# Side-chain replacements in a nanobody against a PemK/MazF family toxin

The target is a PemK/MazF family toxin, or possibly one domain of it, from a type II toxin-antitoxin system of Bacillales.

Target sequence: MGLEVGDVYWFEVFYPSTNETERRPVLIYEIEGNNVILASFAAISSSEIEDFDGKYDKWKSPIFMWKEAGLSKESFVKSNCLAQVEESAFLDKDFMGSLTRSDFRNAKRKINEFLDSGDDSW

Starting nanobody: QVQLQESGGGLVQAGGSLRLSCAASGNIFSFNDMGWYRQAPGKEREFVAAIRTNGRTDYADSVKGRFTISRDNAKNTVYLQMNSLKPEDTAVYYCASFAVGYWGQGTQVTVSS

Predicted complex (target, then binder):
């Protein structure tokens, strides 16, 4: 039972802007040999639900079947928040669930758009 | 197993220059943002510089204008060019890979007055 594309795990993420390690859901976007590309999630806040005019973050991909992914509330894949790790980094990580085919296709499309865009990661 | 290896540290006089290198094993380098941190004895580790996969750079205020981060994806290496060095720059310098916590072992930089 190895990792599969579309799976969602709890994972430890660190970034300079937070200056702290945070435990966050991540999507397994791609597996190539021992290399795994993951994308981070964000939960929907009430301010993000009631949108400012034209102000959805263009890199957020909404997850419609979030309960099947193991998420506790409405969430987005943050399509610009990618990282590559070795597969072994998941040996001690908690599996949460998997995206539906439709939700994964939407997230994959957005991630591919980001990768072609030249915009800032994270 | 991913490893980050720093090199290029040493002793230098104030006003001098050093270039640090960080070589990454494996193929993680081109996909991850990279950066440098430093830690002086008795102090907390502090951010120095970061470079994103798209080439955008960020610097701590204390090093802006003196330090330059760059990356060479073909060599899986990130560099920190340090000019106009001050004794306050004395620290162990660590390479890091974001947003996952791969860290190097550190390289000592000592700036004498």
């Amino acid at each position: 039972m190895g990792l599969e594309v579309g799976d969602v795990y709890w994972f430890e993420v660190f970034y300079p802007s937070t200056n702290e390690t945070e435990r966050r859901p991540v999507l397994i976007y791609e597996i190539e040999g021992n290399n795994v590309i993951l994308a981070s999630f964000a939960a929907i806040s009430s301010s993000e639900i009631e949108d400012f005019d034209g102000k959805y973050d263009k890199w957020k991909s909404p997850i419609f079947m979030w309960k099947e992914a193991g998420l506790s509330k409405e969430s987005f894949v943050k399509s610009n928040c990618l990282a590559q790790v070795e597969e072994s980094a998941f040996l001690d990580k908690d599996f949460m669930g998997s995206l539906t085919r439709s939700d994964f296709r939407n997230a994959k499309r957005k991630i591919n758009e980001f990768l072609d865009s030249g915009d800032d990661s994270w | 197993q991913v490893q980050l290896q720093e090199s290029g540290g040493g002793l230098v006089q104030a006003g001098g220059s050093l270039r640090l290198s960080c070589a990454a094993s494996g193929n993680i380098f081109s996909f991850n943002d990279m950066g440098w941190y430093r830690q002086a004895p008795g102090k907390e580790r502090e951010f120095v510089a970061a470079i994103r996969t798209n080439g955008r750079t960020d610097y701590a205020d204390s090093v802006k204008g003196r330090f330059t981060i760059s990356r060479d994806n073909a060599k899986n290496t990130v560099y920190l060019q340090m000019n106009s060095l001050k004794p306050e720059d004395t620290a162990v310098y660590y390479c890091a890979s974001f947003a996952v916590g791969y860290w190097g072992q550190g390289t000592q930089v000592t700036v004498s007055s």

The site on the toxin combines strand segments, chiefly Phe11 to Phe14 and Leu82 to Glu86, with the loop beginning at Tyr15 and an acidic tail ending in Trp122. Numbering is sequential along each chain and follows no antibody scheme. All structures and binding outcomes here are computed predictions, with no experimental measurement behind them. Each mutant is made from, and compared with, the baseline, meaning the best design up to that point.

## The toxin's tail and the strands beside it

The first mutant combines N27I and D33S in CDR1 and gives a large predicted loss. In the starting nanobody, the Asn27 backbone hydrogen-bonds to target Gln84, and Asp33 bonds to target Ser121. The mutant cannot be placed reliably on the toxin, so its contacts are unknown and neither replacement can be singled out.

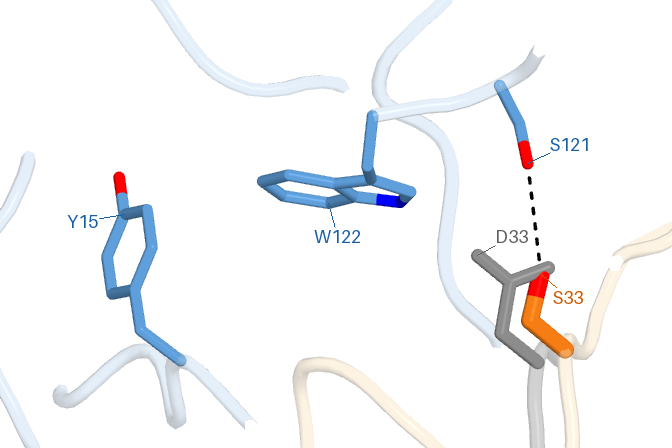
D33S near target Tyr15, Ser121 and Trp122, with the old side chain in gray, the new one in orange and target residues in blue. Throughout, dashed lines are the polar contacts of just the one model drawn; the text counts only contacts that most of the models share.

Pairing R52K in CDR2 with A99F in CDR3 brings a predicted gain. Binder Lys52 keeps the arginine's hydrogen bond to the target Ser121 backbone but gives up its salt bridge to target Asp120. Binder Phe99 retains alanine's backbone bond to target Phe14 and its contact with Trp122, and extends to a surface that includes target Val13, Tyr15, Leu38, Leu82 and Ala83. Covering this mostly nonpolar patch plausibly outweighs the missing salt bridge, although the two effects are not separated. Both replacements enter the baseline.

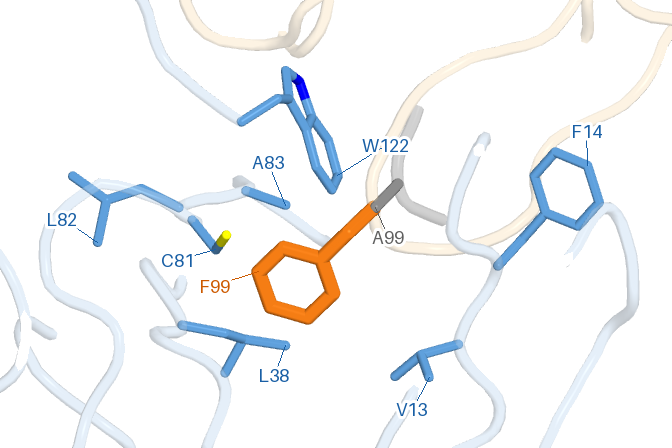
A99F among target Val13, Phe14, Leu38, Leu82 and Trp122.

D33P alone produces a large predicted loss. Binder Asp33 hydrogen-bonds to target Ser121 and Trp122 in this baseline, whereas proline only rests against the tryptophan. Binder Phe99 also loses target Ala39, Cys81 and Leu82. With these neighbours, the aspartate may help hold the tail and CDR3 in a compatible arrangement.

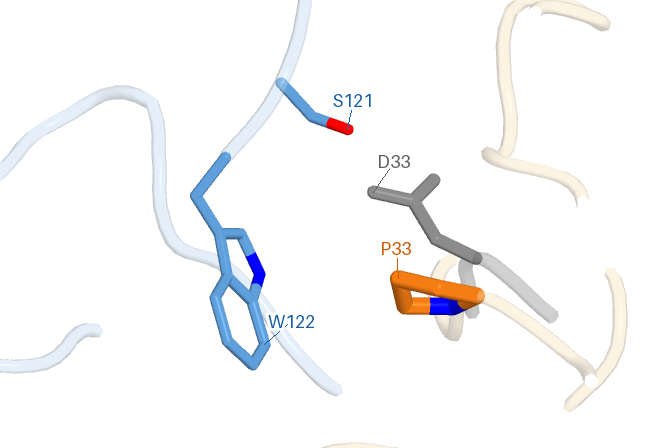
D33P beside target Ser121 and Trp122.

A predicted loss follows G101L in CDR3. The glycine only grazes target Glu12 and Phe14, and leucine makes fuller contact with Phe14. However, binder Phe99 parts from target Trp122, and binder Asn27 loses a hydrogen bond to target Asn35. The loop may need glycine's small size or backbone freedom more than the extra contact.

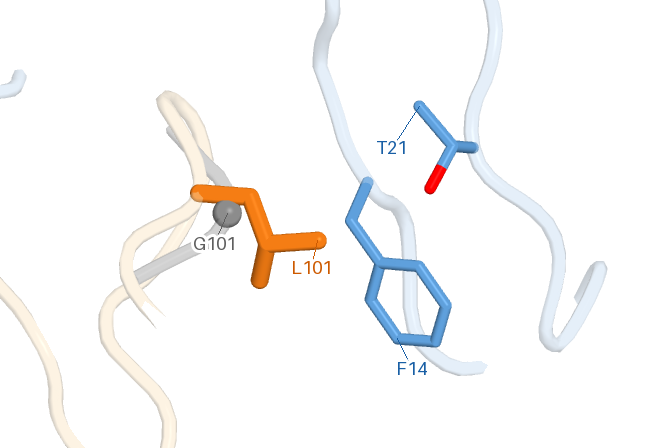
G101L near target Phe14 and Thr21.

## CDR1, CDR3 and the strand from Leu82 to Glu86

For N27F, the prediction is a large loss. A phenyl ring cannot reproduce the side-chain hydrogen bond from binder Asn27 to target Asn35. This suggests that a small polar residue suits the position, though no dependable model of the mutant complex is available to check it.

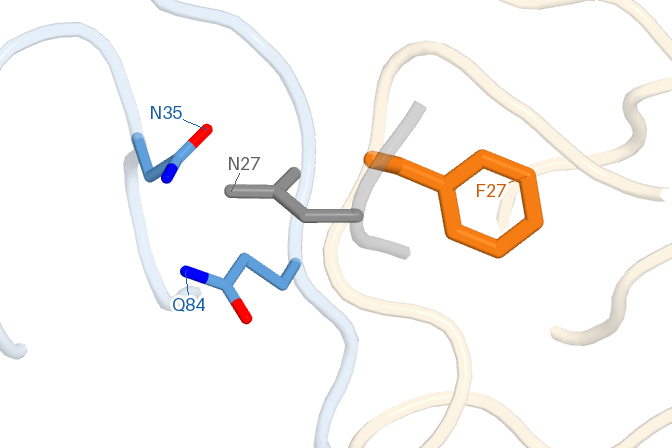
N27F with target Asn35 and Gln84.

The mutant carrying F31V, N54K and F99L shows a predicted loss. Binder Val31 touches the same residues as the phenylalanine it replaces: target Ile37, Leu82, Ala83 and Gln84. Binder Lys54 rearranges the hydrogen bonds to the tail, trading the backbone of target Gly118 for those of Phe114 and Ser117. Binder Leu99 covers less of the patch than Phe99, missing target Leu38 and Ala83 among others. That reduced coverage could contribute, but so could either accompanying replacement.

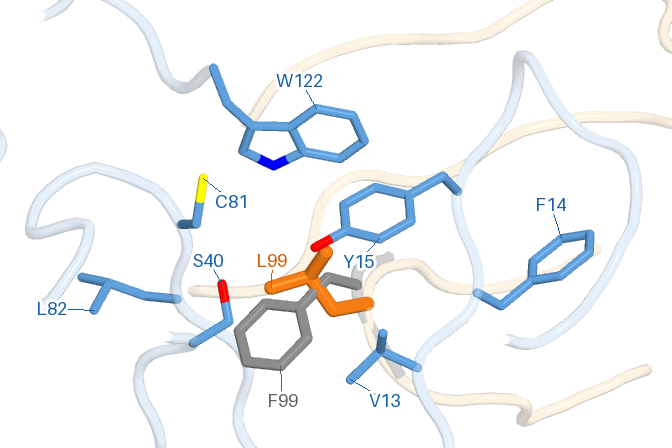
F99L among target Val13, Tyr15, Cys81, Leu82 and Trp122.

Y102D in CDR3 leads to a predicted loss. The tyrosine lies against target Val85, while aspartate finds no lasting partner. A short, charged side chain is a poor cover for valine and may also be repelled by nearby target Glu86. A new salt bridge from binder Lys52 to target Asp120 apparently fails to compensate.

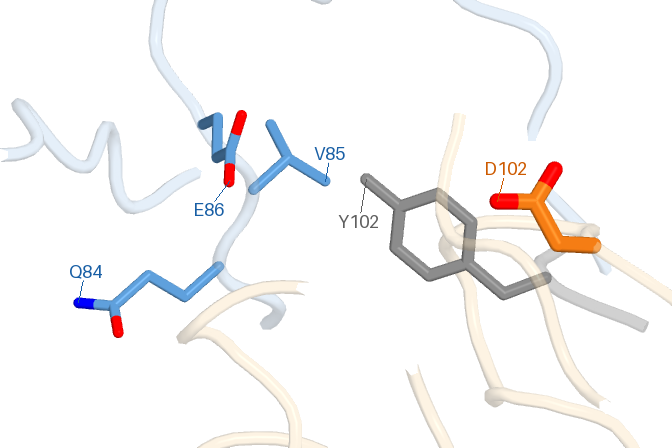
Y102D beside target Gln84, Val85 and Glu86.

Together, D33H, F98L and V100F incur a large predicted loss. In the baseline, binder Asp33 bonds to the tail, Phe98 meets target Phe14, Pro16 and Trp122, and binder Val100 fits against target Phe11, Ala83 and Val85. A ring at position 100 might overfill that space, but the mutant's placement is too uncertain to tell.

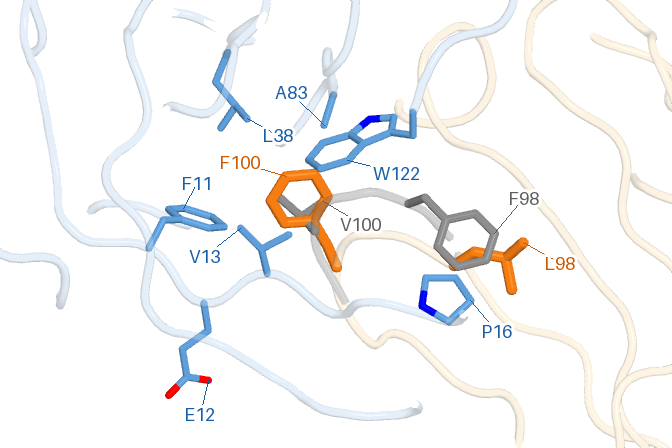
V100F and F98L near target Phe11, Pro16, Ala83 and Trp122.

Combining F31I, D33P and K52Y yields a predicted gain. Binder Ile31 preserves the contacts with target Ile37 and Leu82 to Gln84. Binder Pro33 again touches target Trp122 without the aspartate's hydrogen bonds, and binder Tyr52 merely brushes the tail, dropping lysine's bond to target Ser121. In the binder framework, the Val2 backbone gains a hydrogen bond to target Glu86, and Tyr37 gains one to the target Pro16 backbone.

These framework contacts may offset the bonds lost at the tail. Since D33P alone is unfavorable, its effect seems to depend on the accompanying replacements, or to be outweighed by them. All three are carried forward.

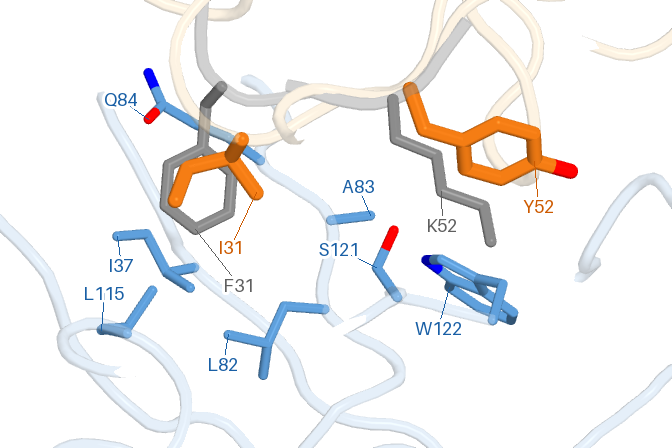
F31I and K52Y with target Ile37, Leu82, Gln84, Ser121 and Trp122.

With F99I, the result is a predicted gain. In this baseline, binder Phe99 contacts target Val13, Tyr15, Pro16 and Trp122. Isoleucine keeps Val13, Trp122 and the backbone bond to target Phe14, while exchanging the two loop residues for Phe41 and Ala83 in the target's strands. Binder Phe47 also reaches target Ser17. The compact, branched side chain probably sits better against the strands, and Ile99 joins the baseline.

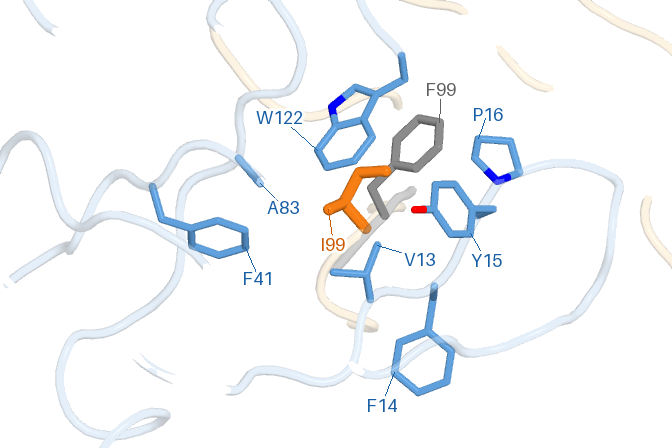
F99I among target Val13, Tyr15, Pro16, Phe41, Ala83 and Trp122.

A large predicted loss accompanies N54D, V100L and Y102W. Binder Asn54 had bonded to target Gly118, Asp119 and Asp120, so aspartate would bring negative charge to an already acidic segment. Binder Val100 had fitted against target Phe11, Phe41 and Val85, and binder Tyr102 had hydrogen-bonded to target Glu86. Repulsion and crowding are both plausible, but no trustworthy binding arrangement emerges to distinguish them.

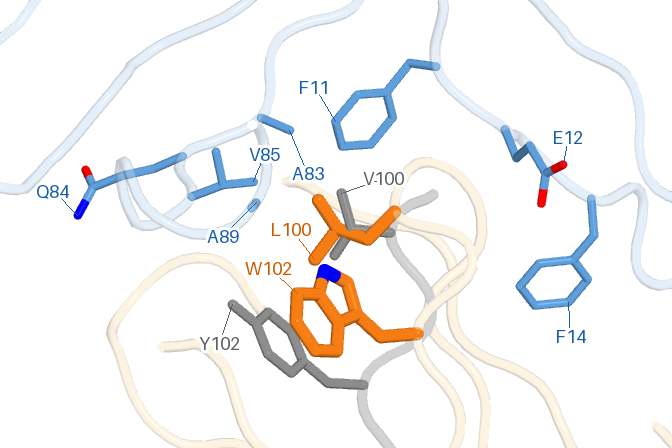
V100L and Y102W near target Phe11, Phe14, Gln84 and Val85.

The CDR3 mutant F98L, I99L and Y102W registers a large predicted loss. Binder Leu98 keeps target Pro16 and adds Phe14, while binder Leu99 exchanges target Phe41 for Cys81 and Leu82. Binder Trp102 still covers target Val85 but lacks tyrosine's hydrogen bonds to Glu86. The nanobody shifts on the toxin, and its Val2 also leaves Glu86, suggesting that added nonpolar contact does not make up for this polar attachment.

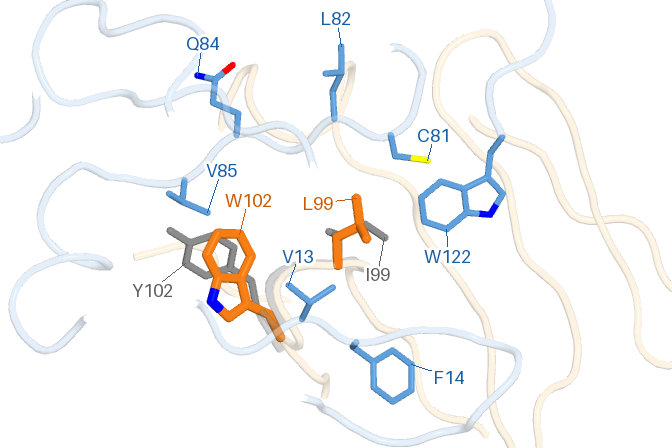
I99L and Y102W with target Val13, Cys81, Leu82, Val85 and Trp122.

I28R in CDR1 causes a large predicted loss. The backbone bond to target Gln84 survives, but isoleucine's close fit against target Leu38 and Gln84 disappears. Binder Asn54 also loses its bonds to the tail's backbone. A long, charged side chain appears ill suited to covering the leucine.

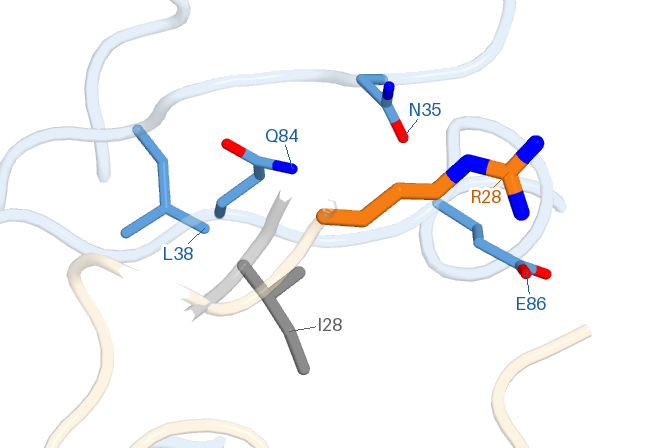
I28R near target Asn35, Leu38, Gln84 and Glu86.

## Around target Phe14 and Pro16

Introducing R56G, I99L and G101S results in a large predicted loss. Glycine removes the binder Arg56 side chain, which forms a salt bridge with target Asp120 and bonds to the target Ser121 backbone. The other replacements alter CDR3 where it runs alongside target Phe14. The modelled complex is unreliable, leaving each contribution unresolved.

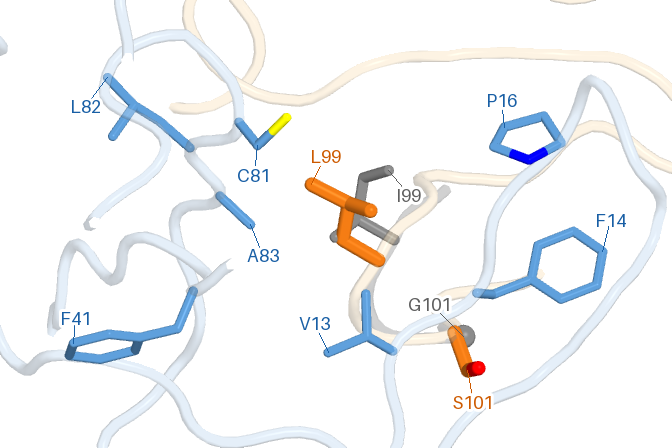
I99L and G101S near target Val13, Phe14, Phe41 and Ala83.

V100I with G101T amounts to a large predicted loss. Like valine, binder Ile100 meets target Phe11, Phe41 and Val85, and binder Thr101 skims target Phe14 much as glycine does. These local contacts do not explain the result. Elsewhere, binder Ile99 loses target Phe41 and binder Tyr102 no longer leans on target Glu86, so the extra bulk may displace the loop.

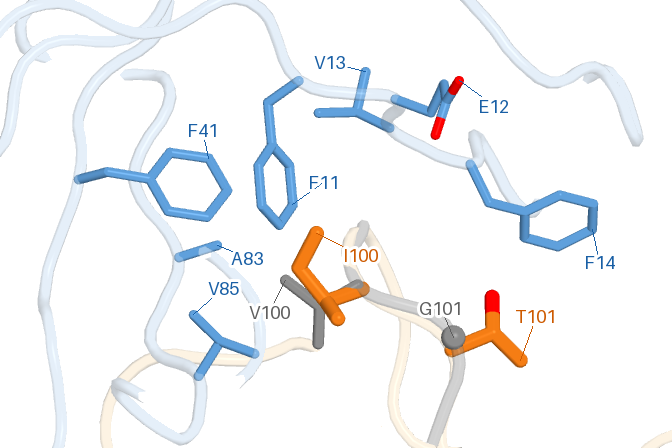
V100I and G101T beside target Phe11, Phe14, Phe41 and Val85.

G101P comes out as a predicted loss. Proline sits more closely against target Phe14 than glycine does, while binder Ile28 loses target Leu38. As with leucine here, more contact brings no benefit, consistent with a preference for glycine's flexibility or lack of bulk.

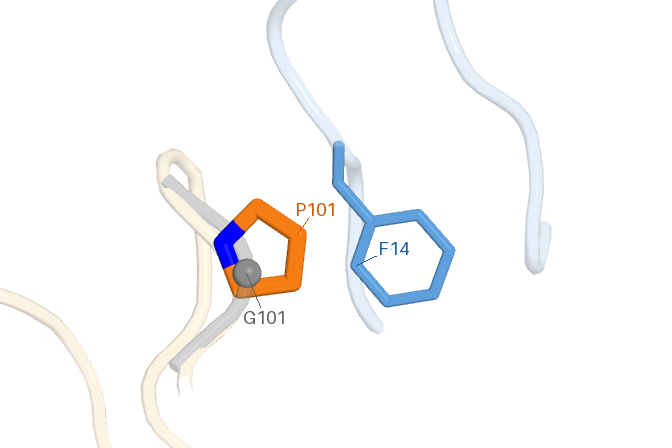
G101P next to target Phe14.

For I31T, I99Y and G101Y together, a large loss is predicted. Binder Ile31 had lain along target Leu82 to Gln84, and binder Ile99 against the patch around target Val13. Both positions receive hydroxyl groups that may be costly to bury, and a large ring replaces the glycine beside target Phe14. The mutant has no well-defined position on the toxin, so these explanations remain tentative.

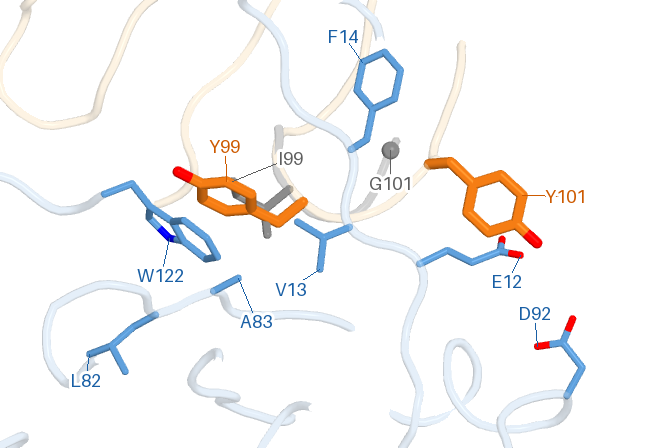
I99Y and G101Y near target Val13, Phe14, Ala83 and Trp122.

Y52I in CDR2 gives a large predicted loss. In the current baseline, binder Tyr52 rests against target Pro16, a common pairing of an aromatic ring with proline. Isoleucine may be too short or too branched to substitute, although the mutant's contacts cannot be assigned with confidence.

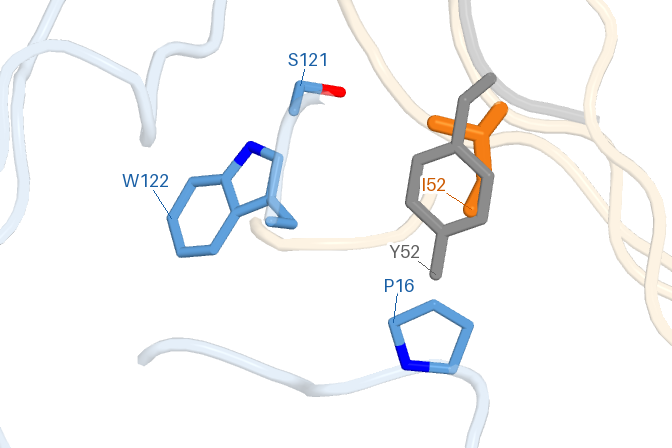
Y52I with target Pro16, Ser121 and Trp122.

## The interface as a whole

The best design carries F31I, D33P, R52Y and A99I relative to the starting nanobody, and represents a large predicted gain over it.

Final nanobody: QVQLQESGGGLVQAGGSLRLSCAASGNIFSINPMGWYRQAPGKEREFVAAIYTNGRTDYADSVKGRFTISRDNAKNTVYLQMNSLKPEDTAVYYCASFIVGYWGQGTQVTVSS

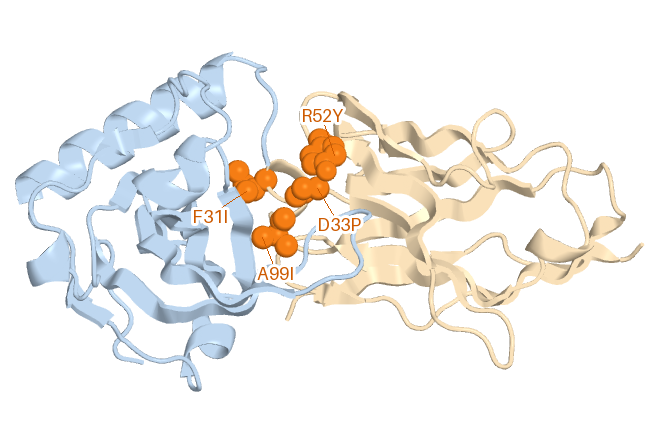
The whole final complex, with the target in pale blue, the binder in pale orange and side chains that differ from the start as orange spheres.

The predictions favor a binder that covers the toxin's strands with compact nonpolar side chains. At the centre, binder Ile99 meets target Val13, Phe41, Ala83 and Trp122 while its backbone pairs with target Phe14, and binder Val100 covers target Phe11, Phe41 and Val85. Binder Ile28 and Ile31 extend this surface toward target Leu38 and Leu82, and the rings of binder Tyr52 and Phe98 meet target Pro16.

At the edges, the favored design answers acidic residues with hydrogen bonds or positive charge: binder Tyr102 and the Val2 backbone at target Glu86, and binder Asn54 and Arg56 at target Asp120. Support for the choices at binder positions 31, 54, 56, 98 and 100 comes only from combined replacements and is less direct.

The predictions argue against arginine at binder position 28, aspartate at 102, phenylalanine at 27, isoleucine at 52 and added bulk at Gly101. They accept Pro33 only in the company of Ile31 and Tyr52, so that replacement is best judged together with its neighbours.